A minibinder for a flavodoxin-like domain

The target was a flavodoxin-like domain-containing protein from the Terrabacteria group: MNYKVVYFSRTGTSKRVANKIADKLSCETVEINDYMNWKGLIGFIKGGYYASRNKEIEISLSGSVENSDEIVLVTPLWAGGPAPAVMSFLKKFPSDKVHLVVTSKGSTIKNHSSGYKSVTSIVRSNNNEDSAIEDLISNLSK

The starting design was a minibinder of 69 residues: DFSEEELEELYEILIDLAEDFREDDENPEFGEYALEKLKDPSRENIEEIAEKFKERFIKNGIFDPFLDQ

The site combined a target helix, carrying L41, I42, F44, I45, K46, Y49 and R53, with loops and strands around R10, W78 and K105. The binder laid its first and third helices against that helix, while its fourth reached toward the loops. All structures and binding outcomes here were computed, and none was measured. Each trial made one or more replacements in the baseline, the best design up to that point.

In trial 1, I62L was predicted to be an affinity-neutral change. Binder I62, in the fourth helix, had rested against target A79, whereas leucine only grazed A79 and G80. That small hydrophobic contact seemed to matter little, and isoleucine stayed.

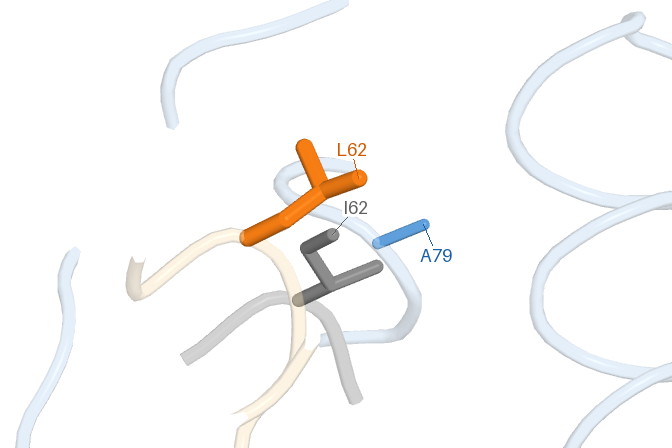
I62L beside target A79, with the old side chain in gray, the new one in orange and the target in blue. In every panel, a dashed line is a polar contact in that particular model; the description keeps to bonds found in a majority of the models.

Trial 2 put D16F/L67Q on the binder, and predicted binding went down against the baseline. In the first helix, phenylalanine still touched target Y49 but lost aspartate's hydrogen bond to it. Binder position 67, in the fourth helix, had no lasting contact before or after. Either replacement could have been responsible, and neither was kept.

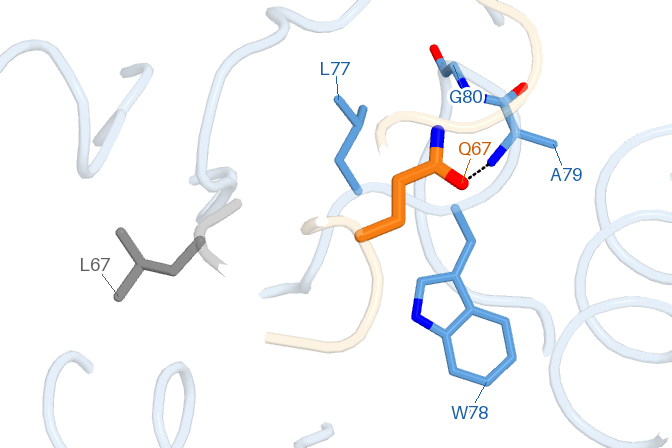
L67Q near target L77, W78, A79 and G80, with the old binder overlaid on the new pose.

In trial 3, there was reason to expect that F2Y/D16Q made binding neither stronger nor weaker. In the binder's opening loop, tyrosine stayed against target I42 and traded packing with L41 for a hydrogen bond to its backbone. Binder Q16 touched target Y49 without the old hydrogen bond, suggesting that this bond was dispensable or that gains elsewhere offset it. The baseline stood.

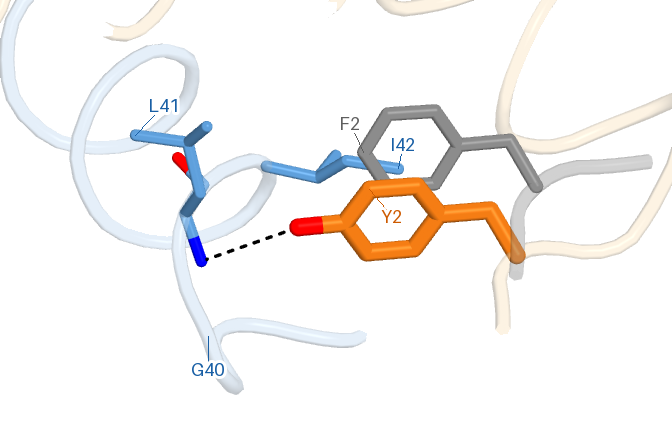
F2Y beside target G40, L41 and I42.

Trial 4 tested mutant G61S, and modelled binding was preserved. This loop glycine had only brushed target S107, and serine found no steady partner for its hydroxyl. Glycine remained.

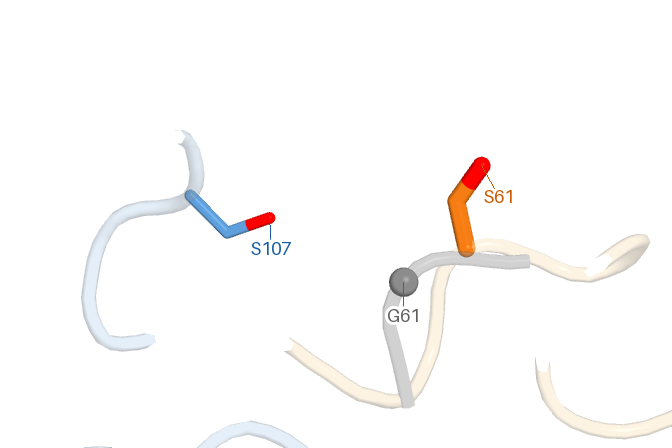
G61S near target S107.

In trial 5, F53M/F63M enhanced predicted affinity for the target. Both phenylalanines had made only glancing contact. Now M53, in the binder's third helix, lay against target I45, and M63, in the fourth, settled among target F44, G48, W78 and A79. Flexible methionine probably followed this surface better than a rigid ring, although the two contributions were not separated. Both joined the baseline.

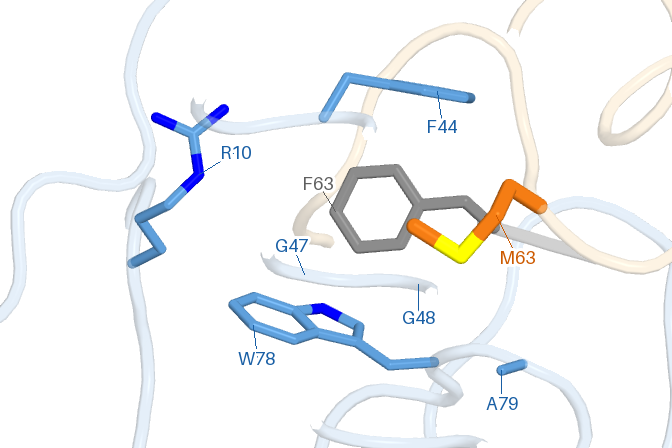
F63M with target R10, F44, G47, G48, W78 and A79.

In trial 6, D16I was computed to be unfavorable for binding and was dropped. Isoleucine kept contact with target Y49 but could not hydrogen-bond to it. Glutamine had also lost that bond without evident cost, whereas both designs with a hydrophobic residue here fared worse. A preference for polarity was therefore a likelier explanation than the bond alone.

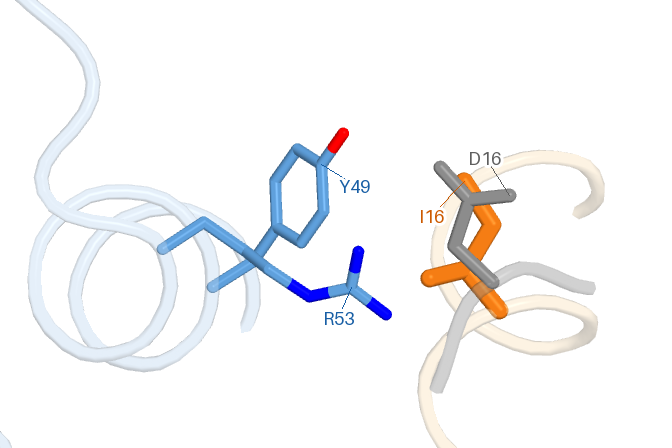
D16I beside target Y49 and R53.

In trial 7, P65G was an affinity-enhancing change in the predictions. The proline, in the fourth helix, had hardly reached target F44. Glycine made a backbone-to-backbone hydrogen bond with target L77, and neighboring binder F66 gained contact with target R10. Glycine has the amide hydrogen that proline lacks, and its small size plausibly let the chain approach the target strand. It was carried forward.

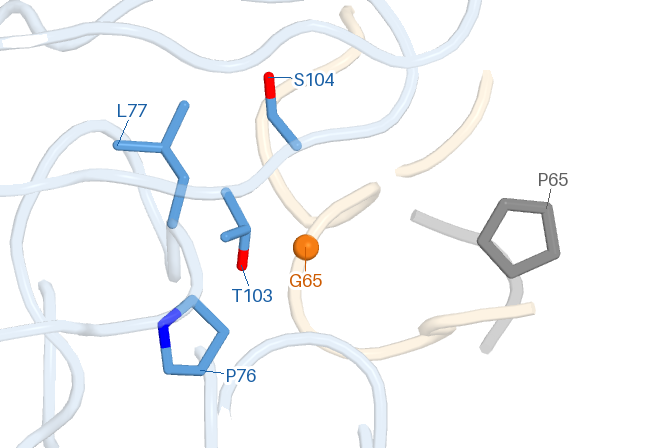
P65G near target P76, L77, T103 and S104, with the old binder overlaid on the new pose.

Trial 8 put D64L/F66Q on the binder, and predicted binding fell far below the baseline. In the fourth helix, D64 had hydrogen-bonded to target G106 and S107, while F66 had nestled among target R10, W38, G43, F44 and W78. Leucine lay instead against target F44 and G48, and glutamine retained only W78. A polar anchor and an aromatic one had gone together, so the cost could not be apportioned. Both replacements were discarded.

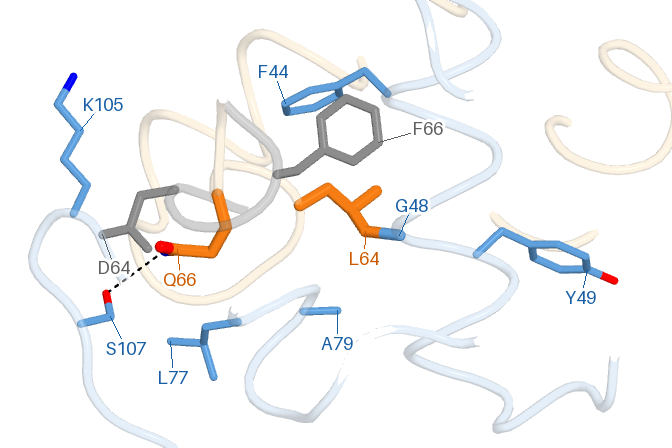
D64L/F66Q with target residues including F44, G48, K105 and S107.

In trial 9, there was reason to expect that I62F/G65F made binding much weaker. Binder position 62 kept its backbone hydrogen bond to target A79 but lost its packing there. Binder F65 touched target F44 and no longer bonded to L77. This fitted a need for minimal bulk at 65, though I62F may have contributed. Neither was retained.

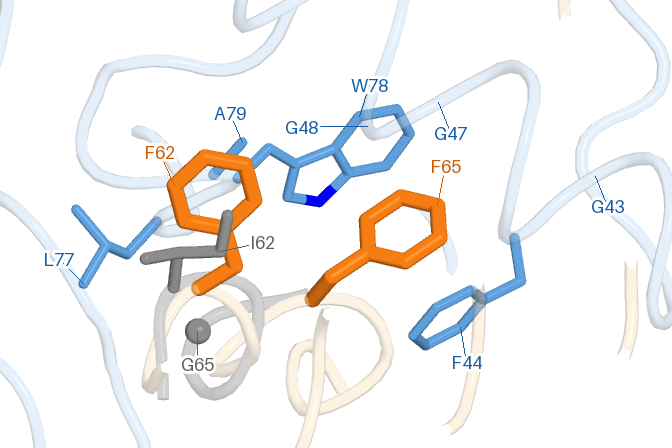
I62F/G65F near target F44, L77, W78 and A79, with the old binder overlaid on the new pose.

Trial 10 tested mutant D64Q/F66I, and modelled binding was greatly diminished. Glutamine still hydrogen-bonded to target S107 but lost the bonds to the backbone of G106 and S107. Isoleucine merely skimmed target L77 and T103, and binder G65 lost its bond to L77. Keeping one position polar and the other hydrophobic was apparently not enough, and the baseline stood.

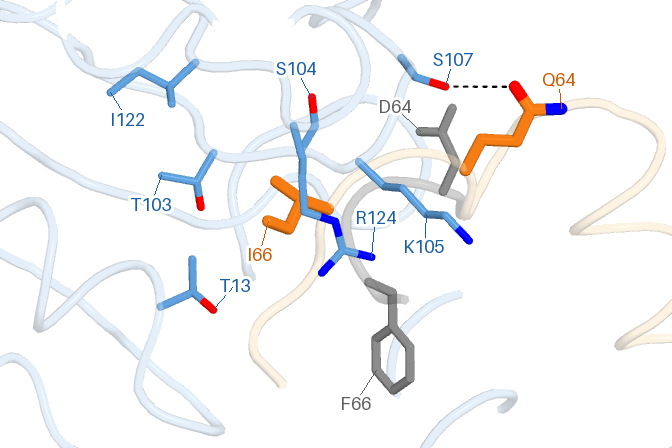
D64Q/F66I near target T103, S104, K105 and S107, with the old binder overlaid on the new pose.

In trial 11, I13K/F66K sharply reduced predicted affinity and was set aside. In the first helix, K13 kept isoleucine's contacts with target K46 and Y49 and added Y50. Binder K66 retained only a faint touch on target F44, and the bond between binder G65 and target L77 disappeared again. Every design lacking F66 had fared far worse, which implicated its ring, although it was never replaced alone.

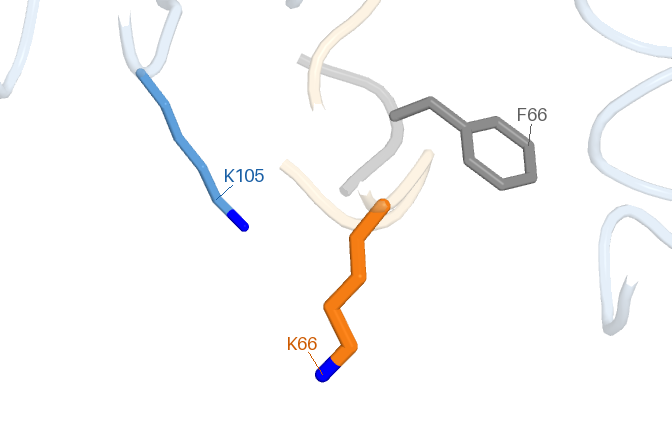
F66K near target K105, with the old binder overlaid on the new pose.

In trial 12, F57M was predicted to be favorable for binding and entered the baseline. Both side chains lay against target F44 from the third helix. Elsewhere, binder E9 gained packing with target K46, while some contacts of binder G61, I62 and M63 were lost. These shifts did not explain the improvement.

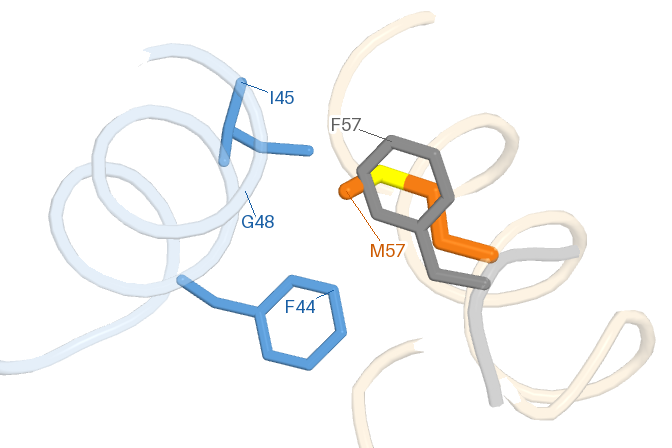
F57M beside target F44, I45 and G48.

In trial 13, L10A/E12F was computed to be an affinity-reducing change. In the first helix, L10 had spanned target I42 and I45, but alanine reached only I42. Binder position 12 had no stable contact in either form, so the shortened hydrophobic side chain looked the likelier cause. The pair was dropped.

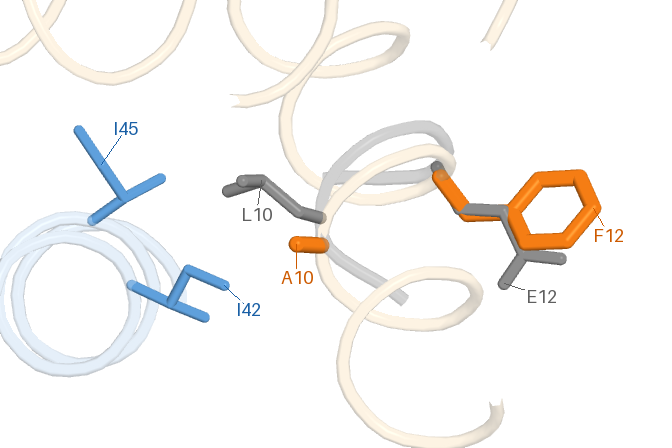
L10A/E12F with target I42 and I45.

Trial 14 put G65P on the binder, and predicted binding went down against the baseline. Restoring proline removed the backbone hydrogen bond to target L77, and binder F66 lost its hold on target R10. This reversal supported the earlier reading of glycine, which stayed.

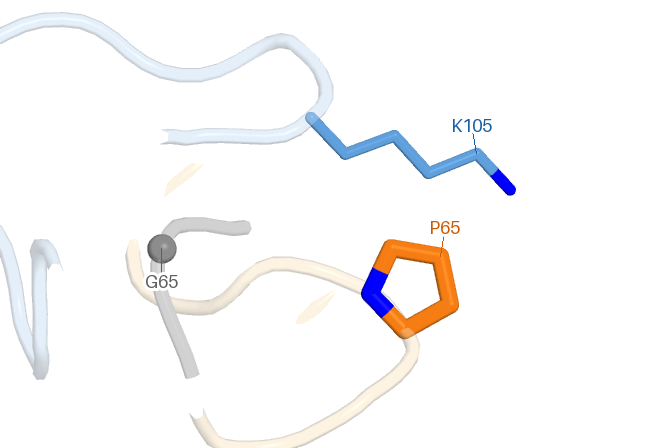
G65P near target K105, with the old binder overlaid on the new pose.

In trial 15, E12F alone was expected to make binding neither stronger nor weaker. Neither side chain engaged the target, and glutamate remained. This pointed to L10A as the source of the loss in trial 13.

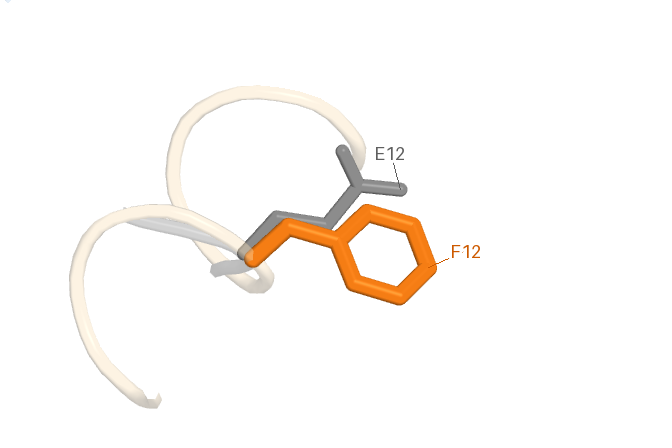
E12F, with no target residue close enough to be drawn.

Trial 16 tested mutant F2Y, and predicted binding was preserved. Either ring leaned on target I42, and the added hydroxyl brought no evident benefit, so phenylalanine stayed.

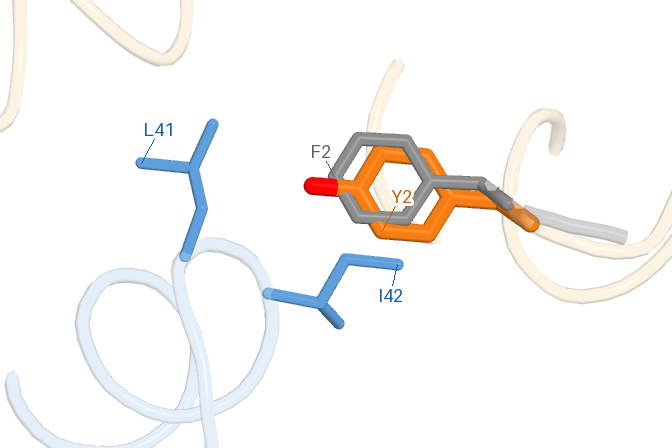
F2Y beside target L41 and I42.

The best design overall came from trial 12 and carried F53M/F57M/F63M/P65G. Its predicted binding was far better than that of the starting design, and its interface was modelled with confidence.

Its sequence was: DFSEEELEELYEILIDLAEDFREDDENPEFGEYALEKLKDPSRENIEEIAEKMKERMIKNGIMDGFLDQ

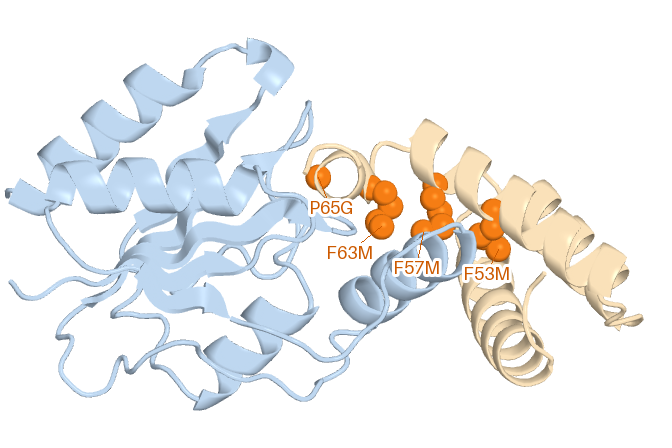
The final complex, with the target in pale blue, the binder in pale orange and the side chains that differ from the start as orange spheres.

Along the target helix, the predictions favored hydrophobic cover: a side chain as long as binder L10 across target I42 and I45, and methionines at binder 53, 57 and 63 around target F44, I45 and W78. Of those methionines, only M57 was tested alone. Binder position 16 seemed best kept polar beside target Y49 and R53, while the replacements tried singly at 2, 12, 61 and 62 made little difference.

At the target's loops and strands, the predictions favored aspartate at binder 64 to hydrogen-bond with target G106 and S107, glycine at 65 to meet the backbone of target L77, and phenylalanine at 66 among target R10, W38, F44 and W78. The evidence for 64 and 66 came from paired replacements. The predictions argued against shortening L10, making position 16 hydrophobic, placing proline or a bulky residue at 65 and, above all, disrupting the stretch from D64 to F66.